A nanobody against a stress-response A/B barrel protein

The target was a stress-response A/B barrel domain-containing protein from Aquimarina: MIKGKLIHTVFFWLNNPDNDKERKTFEQGVSRLLNECEHITSSHLGTPAKTTKRPVIDTSYTYCIVVTFESIKEHDLYQEDPIHLKFIEENKNLWKKVQIYDSSSL

The starting binder was this nanobody: EVQLVESGGGVVQPGGSLRLSCAASGFTFRFLVDYWYRQAAGIERELIAAISSSGIIYYVDSVKGRFTISRDNSENTMYLQMNSLRAEDTGLYYCARLYYDSSYPDFYQGIKLSWGQGTLVTVSS

Predicted structure:
């Protein structure tokens, strides 16, 4: 069972996904965000998994980040958190696209 | 035209206290977060404290319990009360303001950061 009633899933496409320095910078920024932000119930940082390729699997993204919250209130506090906003300001030039899916547990 | 001016730096003994101020002017958009950074010699600037426009506060572990960030909205001024100062607190202290320039349609592109010039804090006996 995934802990948390709201699941915030974020996919990032970096401008230069083969640039090791930029990848390290991004990973360090996300790690700081996930370790220092309050209100997070659980989190995940990953890259496209090497599962058997199928037409329904989209591996075009560079990173997948999942953050879970107990409620919309905790999500909104996370969005306003100085650490979250610092992450955006410092790293926004590394990516070309962000796609977010927010889902509530049934 | 946006401007941040730090003041209150100086020389203090270990265990002493100091209060820094950061006066903001020229901002036409609502700010998102005010930050304090410090920079010791030979080290990158370090975020040490922050306060959002809604009052959410952050401290780095090394200053928790000793430093207090606060804000007077009527004076558009942020403060850092620094107590129980240590030699490792010596450095140049900068305030910074994150705001959203709504002339940009994309929020991420519209996030802007402005810096003050810094105020020096020296903790020595």
């Amino acid at each position: 069972m995934i802990k948390g009633k709201l699941i915030h899933t974020v996919f990032f496409w970096l401008n230069n996904p083969d640039n090791d320095k930029e990848r390290k910078t991004f990973e360090q920024g996300v790690s700081r965000l996930l370790n220092e932000c309050e209100h997070i119930t659980s989190s995940h940082l990953g890259t496209p998994a090497k599962t058997t390729k199928r037409p329904v699997i989209d591996t075009s993204y560079t990173y997948c980040i999942v953050v879970t919250f107990e409620s919309i209130k905790e999500h909104d506090l996370y969005q306003e958190d100085p650490i979250h906003l610092k992450f955006i300001e410092e790293n926004k030039n590394l990516w070309k696209k962000v796609q977010i899916y927010d889902s509530s547990s049934l | 035209e946006v401007q941040l001016v730090e003041s209150g730096g100086g020389v203090v003994q270990p265990g002493g206290s100091l209060r820094l101020s950061c006066a903001a002017s020229g901002f036409t958009f609502r700010f998102l977060v005010d930050y304090w950074y410090r920079q010791a010699a030979g080290i990158e600037r370090e975020l040490i404290a922050a306060i959002s426009s809604s009052g959410i506060i952050y401290y780095v572990d090394s200053v928790k319990g000793r430093f207090t960030i606060s804000r007077d909205n009527s004076e558009n001024t942020m403060y850092l009360q620094m107590n129980s100062l240590r030699a490792e607190d010596t450095g140049l202290y900068y305030c910074a303001r994150l705001y959203y320039d709504s002339s940009y349609p994309d929020f991420y592109q519209g996030i802007k950061l402005s810096w003050g010039q810094g105020t020096l804090v020296t903790v020595s006996s």

Each chain is numbered sequentially, without an antibody scheme. The structures and binding effects, however plausible, were all computed rather than measured.

The site was largely helical. The binder's CDR1 and CDR2 gathered around target Pro82, using Val33, Tyr35, Ala50, Ser52 and Ile56, while framework Leu47 rested on target Lys86. CDR3 covered the target's Leu85, Ile88, Glu89 and Lys92 and reached Val98 on a strand. Each mutant was made from, and compared with, the best design so far, which we will call the reference.

1. The predicted interface after S54R/Y58W was plausibly less stable. In CDR2, Ser54 had hydrogen-bonded to target Glu80, and arginine formed a salt bridge there instead. Trp58 stayed against target Ile83 but lacked the tyrosine's hydrogen bond to Glu36, a loss the new charge pair may not have repaid.

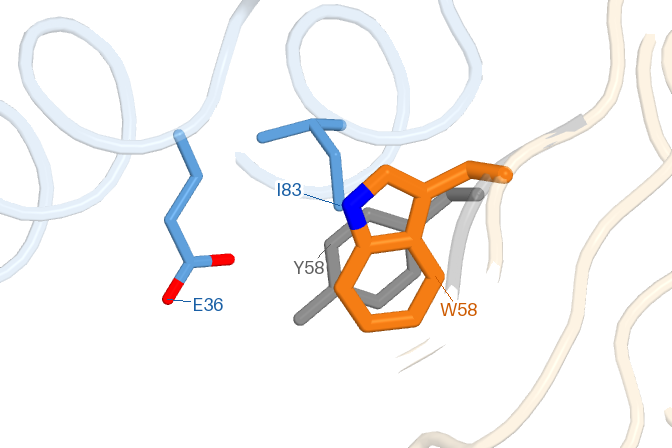
Y58W beside target Glu36 and Ile83, with the old side chain gray, the new one orange and target residues blue. Only one of the repeated predictions is pictured each time, with dashes for its possible hydrogen bonds; a bond that most other predictions lack is treated as absent in the text.

2. Judged against the reference, Y108D/L113Y conferred greatly diminished predicted binding. In CDR3, Tyr108 had lain on target Ile88 and Val98, and Leu113 against Glu89. The mutant could not be placed reliably; a carboxylate facing that nonpolar patch was one likely cause.

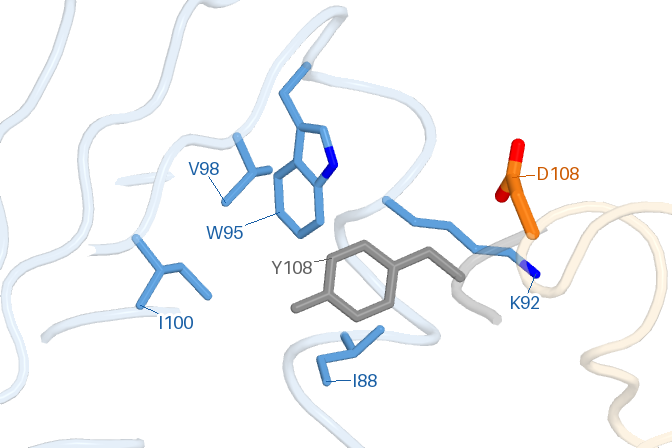
Y108D laid onto the reference pose, near target Ile88, Trp95 and Val98.

3. Carrying Y35V/S52R, the modelled complex appeared far less stable than the reference, with no dependable arrangement. Binder Tyr35 had contacted target Pro82 and Lys86 and hydrogen-bonded to their backbone, which a valine side chain cannot do. Arginine may also have crowded Pro82 where the small Ser52 had fitted.

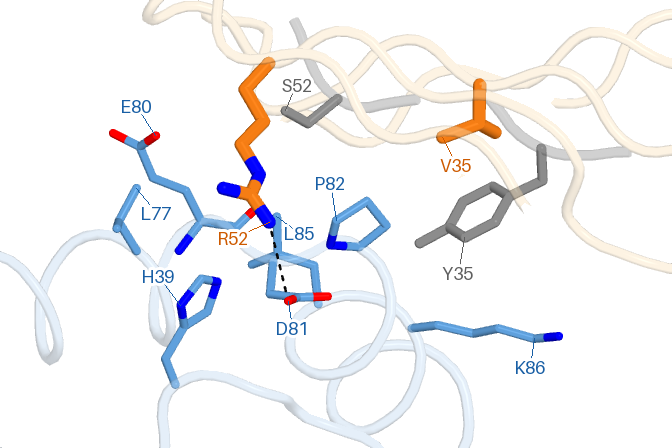
Y35V/S52R around target Glu80, Pro82 and Lys86.

4. If Y108R/L113E were made, binding would be expected to suffer badly. No trustworthy complex emerged, but the old contacts suggested two difficulties: arginine brought charge to target Ile88 and Val98, and glutamate put an acid beside target Glu89.

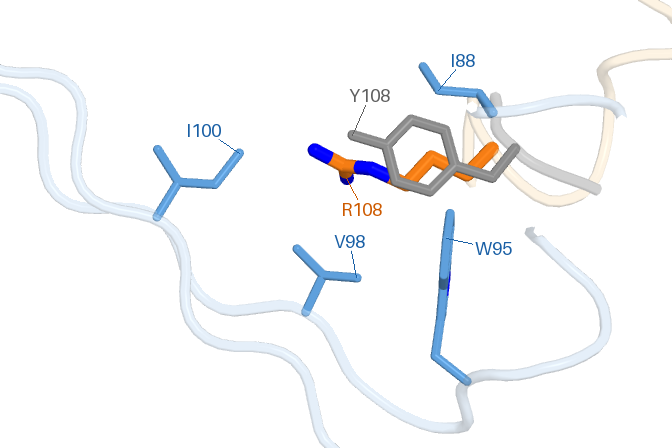
Y108R near target Ile88, Trp95 and Val98.

5. What K112Q did to predicted binding was leave it about as it was. Binder Lys112, in CDR3, had no lasting contact, and glutamine only grazed target Lys92, while the backbone of binder Tyr108 lost its hydrogen bond to that lysine. The starting design remained the reference.

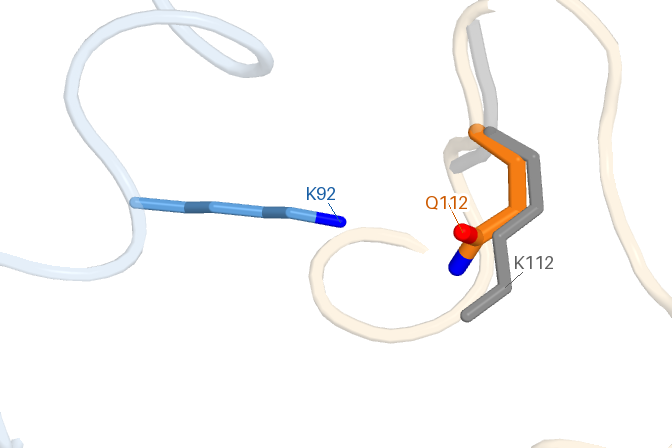
K112Q beside target Lys92.

6. The modelled interface after F107S/L113I was plausibly as stable as before, and the mutant was set aside. Binder position 107 made no consistent contact with either side chain, and Ile113 leaned on target Glu89 as leucine had. The bond from Tyr108's backbone to target Lys92 vanished again, apparently at little cost.

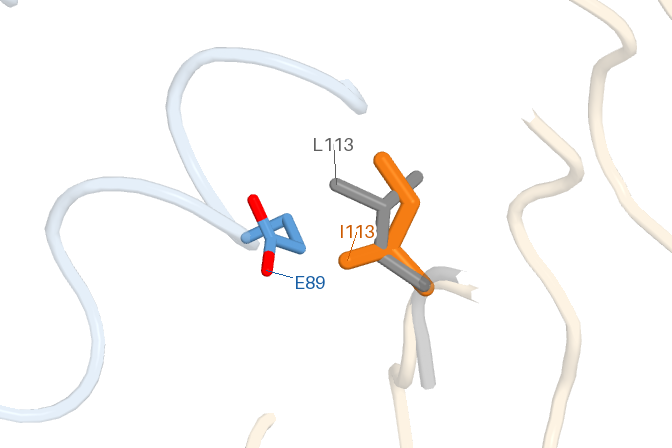
L113I beside target Glu89.

7. Judged against the reference, Y108F/I111Y conferred improved predicted binding. Phe108 kept target Ile88 and Val98 and added Trp95, suggesting that this nonpolar patch suited a ring without a hydroxyl. Tyr111 gave up target Glu89 but retained Ile88 and the backbone hydrogen bond to Lys92, while binder Gln109 gained a hydrogen bond to target Asn93. The credit belonged to the pair, and this mutant became the reference.

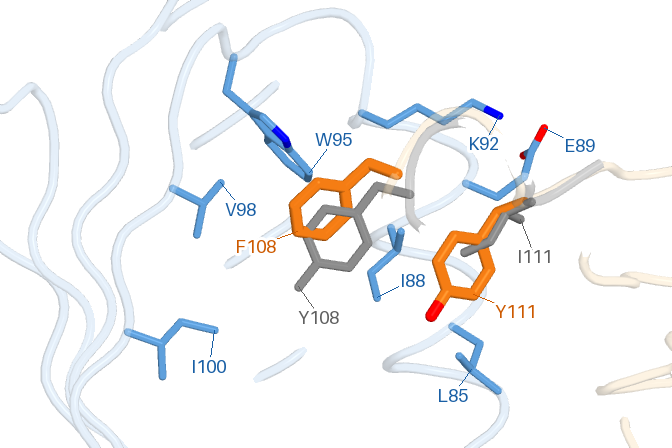
Y108F/I111Y among target Ile88, Lys92, Trp95 and Val98.

8. Carrying Y35I/Y58W, the computed complex appeared much less stable, and its geometry was uncertain. The two binder tyrosines had supplied hydrogen bonds, Tyr35 to the target backbone at Pro82 and Lys86, and Tyr58 to Glu36. Removing both hydroxyls may have loosened this end of the interface.

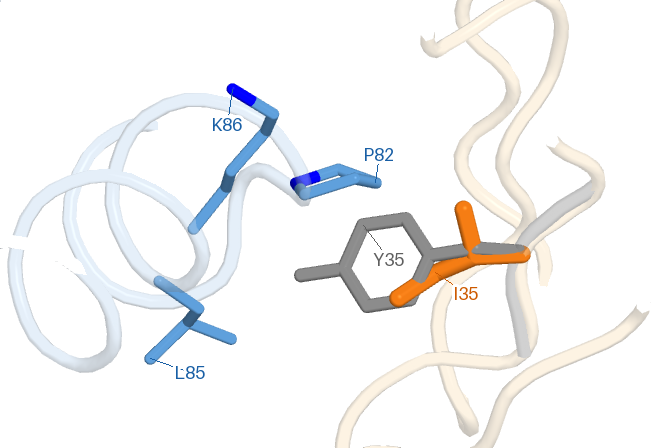
Y35I laid onto the reference pose, near target Pro82, Leu85 and Lys86.

9. If Y111A were made, binding would be severely compromised, according to the prediction. Binder Tyr111 had covered target Ile88 while its backbone bonded to Lys92. Alanine could in principle keep that bond, yet the mutant found no convincing position, so the side chain's bulk probably mattered.

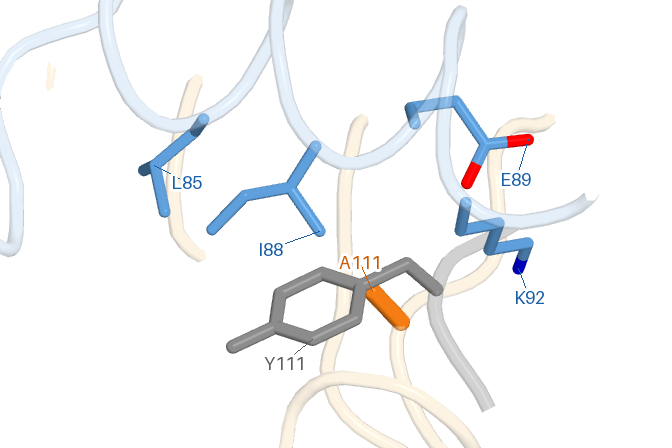
Y111A near target Leu85, Ile88 and Lys92.

10. What S52K/S54A did to predicted binding was weaken it sharply, leaving the binder's placement unresolved. Alanine removed the hydroxyl through which Ser54 had bonded to target Glu80. Ser52 had only brushed target Glu80 and Pro82, but there may have been no room for a long lysine.

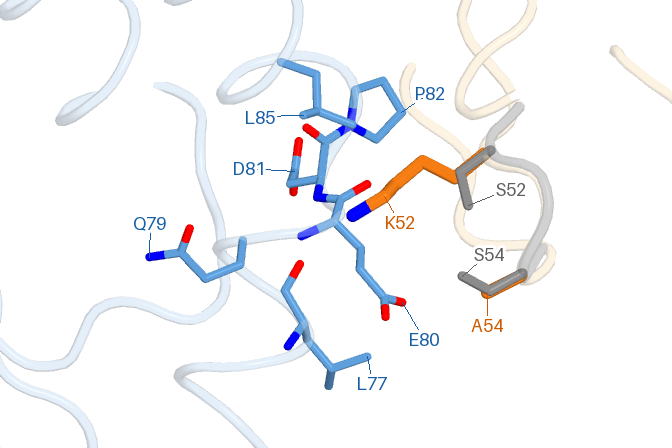
S52K/S54A laid onto the reference pose, around target Glu80 and Pro82.

11. The interface after F108V was predicted to be far less stable. Binder Phe108 had spanned target Ile88, Trp95 and Val98, and this mutation alone left no reliable complex. Being hydrophobic was apparently insufficient, presumably because valine lacked the ring's reach and surface.

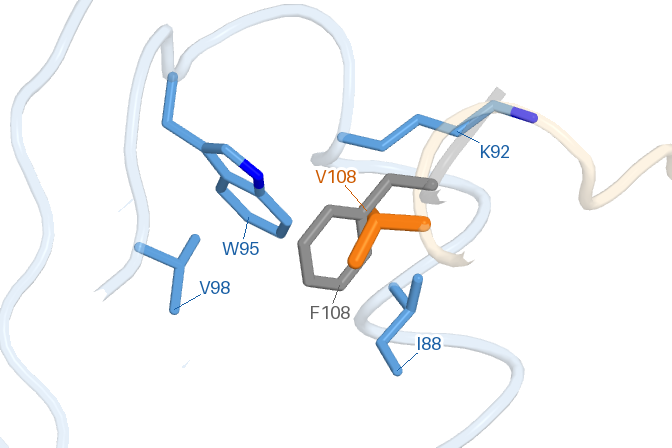
F108V facing target Ile88, Trp95 and Val98.

12. Set against the reference, I56F/Q109E conferred much poorer computed binding, with no settled orientation. Binder Ile56 had fitted against target Leu77, Glu80 and Pro82, where a ring may have been too large. Glutamate also replaced the Gln109 amide that had bonded to target Asn93, so either mutation could have been responsible.

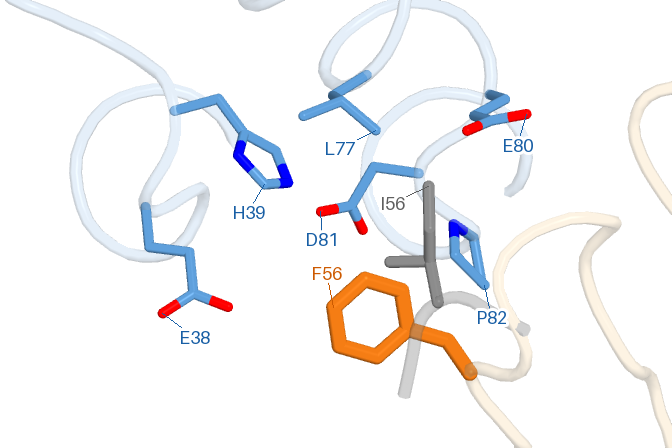
I56F near target Leu77, Glu80 and Pro82.

13. Carrying Y35N/F108I, the modelled complex appeared far less stable than the reference, and its contacts could not be trusted. The binder had lost a ring at each end of the site. Asn35 was probably too short to reach the target backbone at Pro82, and Ile108 a poor substitute against Trp95 and Val98.

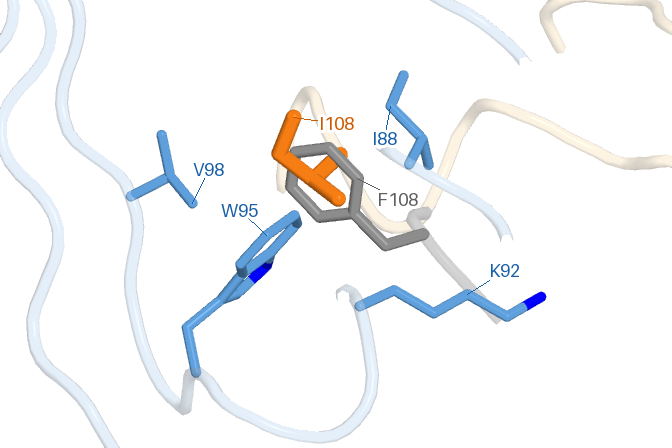
F108I facing target Ile88, Trp95 and Val98.

14. If K112Q were made in the current reference, binding would be expected to improve. Binder Gln112 again only skimmed target Lys92, where lysine had made no stable contact. Removing a positive charge near that residue might have helped, but the contacts did not explain why the same mutation had been neutral before Y108F/I111Y. This time it was carried forward.

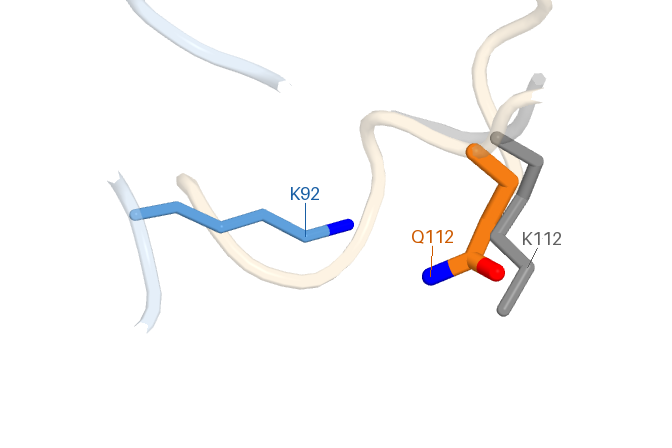
K112Q next to target Lys92.

15. What L98I/L113R did to computed binding was weaken it greatly. In CDR3, Ile98 kept leucine's contacts with target Leu85 and Glu89, Arg113 formed salt bridges with Glu89 and Glu90, and Gln109 gained a backbone hydrogen bond to target Lys92. These gains did not explain the result, although exposed salt bridges often barely repay the cost of displacing water.

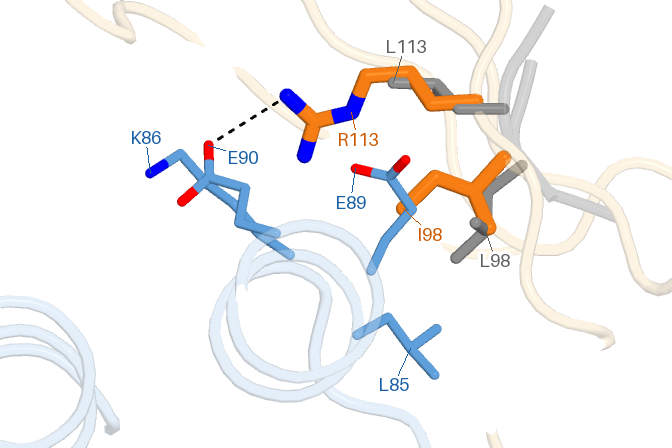
L98I/L113R along target Leu85, Glu89 and Glu90.

16. The predicted interface after Y104F/Y111I was plausibly less stable. Binder position 104 had no regular partner before or after. Ile111 kept target Ile88 and the backbone bond to Lys92 but exchanged Leu85, which the tyrosine by now touched, for Glu89. Binder Gln109 lost its hold on target Lys92 and Asn93, suggesting that Tyr111 had helped to position the loop.

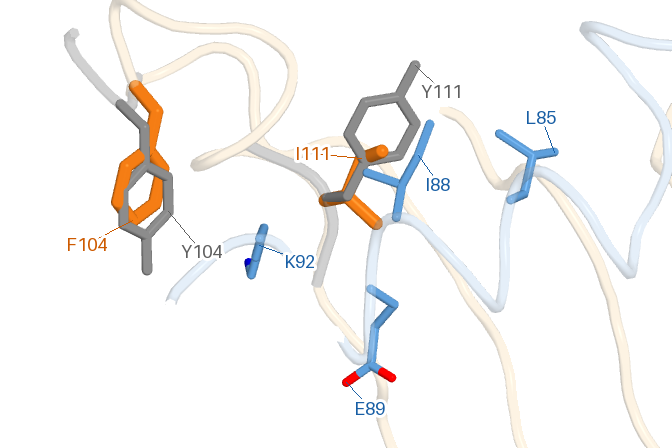
Y104F/Y111I with target Leu85, Ile88, Glu89 and Lys92.

17. Judged against the reference, Y111I/L113R conferred greatly diminished binding in the prediction. Ile111 again traded target Leu85 for Glu89, and binder Gln109 again let go of Lys92 and Asn93. A salt bridge from Arg113 to target Glu89 did not rescue the mutant, and the arginine may have added a penalty of its own.

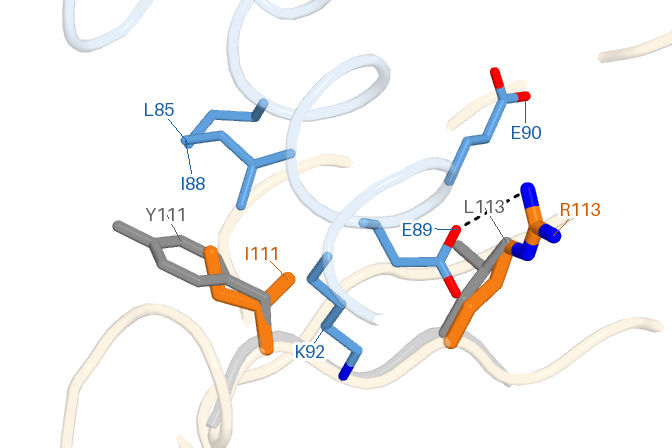
Y111I/L113R near target Leu85, Ile88, Glu89 and Lys92.

18. Carrying F29Y/L113R, the modelled complex appeared less stable. Position 29, in CDR1, made no persistent contact either way. Arg113 paired with target Glu89 and Glu90, and binder Tyr58 gained packing against Glu36. Every mutant containing Arg113 had fallen behind, which cast suspicion on it, though it was never tested alone.

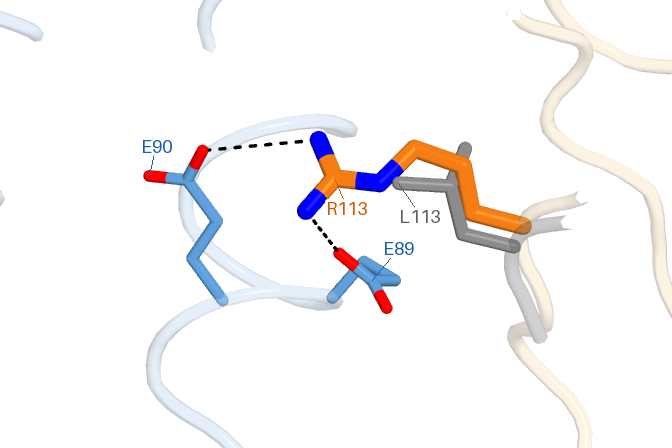
L113R beside target Glu89 and Glu90.

19. If V33A/L98I were made, binding would probably be improved, the prediction indicated. Ala33 kept target Pro82 but released Leu85, which binder Leu32 now reached, while Ile98 held on to Leu85 and Glu89. Binder Tyr35 lost its bond to the backbone of target Lys86, and Phe108 its contact with Ile88. The pair may have allowed a better fit around Leu85 that outweighed those losses, and both mutations were kept.

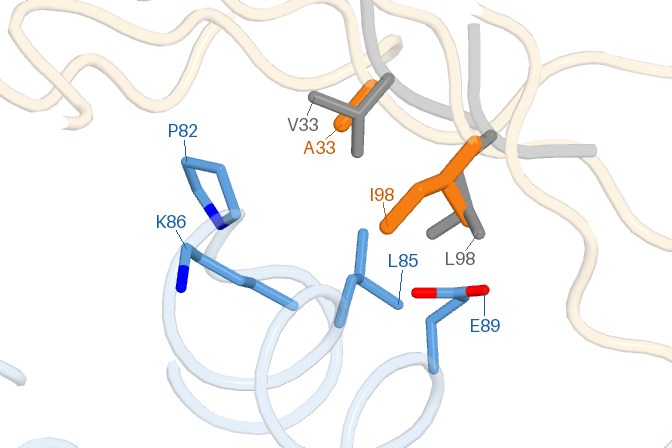
V33A/L98I around target Pro82, Leu85 and Glu89.

The best design therefore carried V33A/L98I/Y108F/I111Y/K112Q. It was predicted to bind far better than the starting nanobody, and its interface was modelled with confidence.

Its sequence was: EVQLVESGGGVVQPGGSLRLSCAASGFTFRFLADYWYRQAAGIERELIAAISSSGIIYYVDSVKGRFTISRDNSENTMYLQMNSLRAEDTGLYYCARIYYDSSYPDFFQGYQLSWGQGTLVTVSS

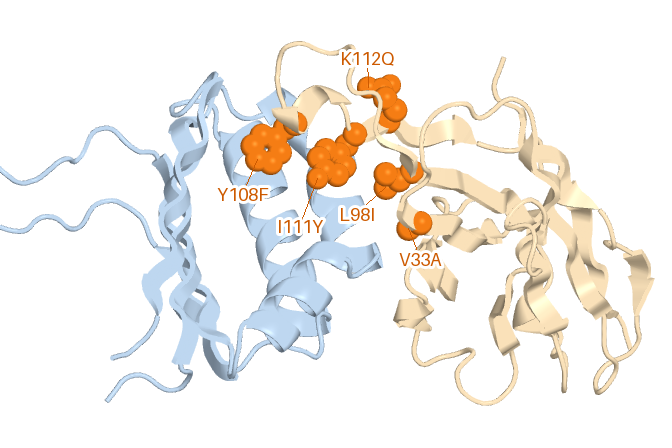
The whole final complex, with the target pale blue, the binder pale orange and side chains that differ from the start as orange spheres.

So what did this target want from a binder? The predictions favored aromatic residues at both ends of the site. In CDR3, that meant Phe108 against target Trp95 and Val98, and Tyr111 over Leu85 and Ile88, supported by Gln109 bonding to Asn93 and, in that setting, a neutral Gln112. At the other end it meant keeping Tyr35, bonded to the backbone of target Pro82, along with a small residue at 52, Ser54 for target Glu80, Ile56 and Tyr58, although these positions were only ever changed in double mutants. Around target Leu85, the favored combination was a small Ala33 with a branched Ile98, and opposite Glu89 it was an aliphatic side chain at 113.

The predictions argued against shrinking the rings at binder positions 35, 108 and 111, putting charge at 108, or crowding target Pro82 with longer or bulkier side chains. Nor did they reward reaching for the target's glutamates with arginine: the salt bridges formed in the models, but every mutant that gained them was predicted to bind less well.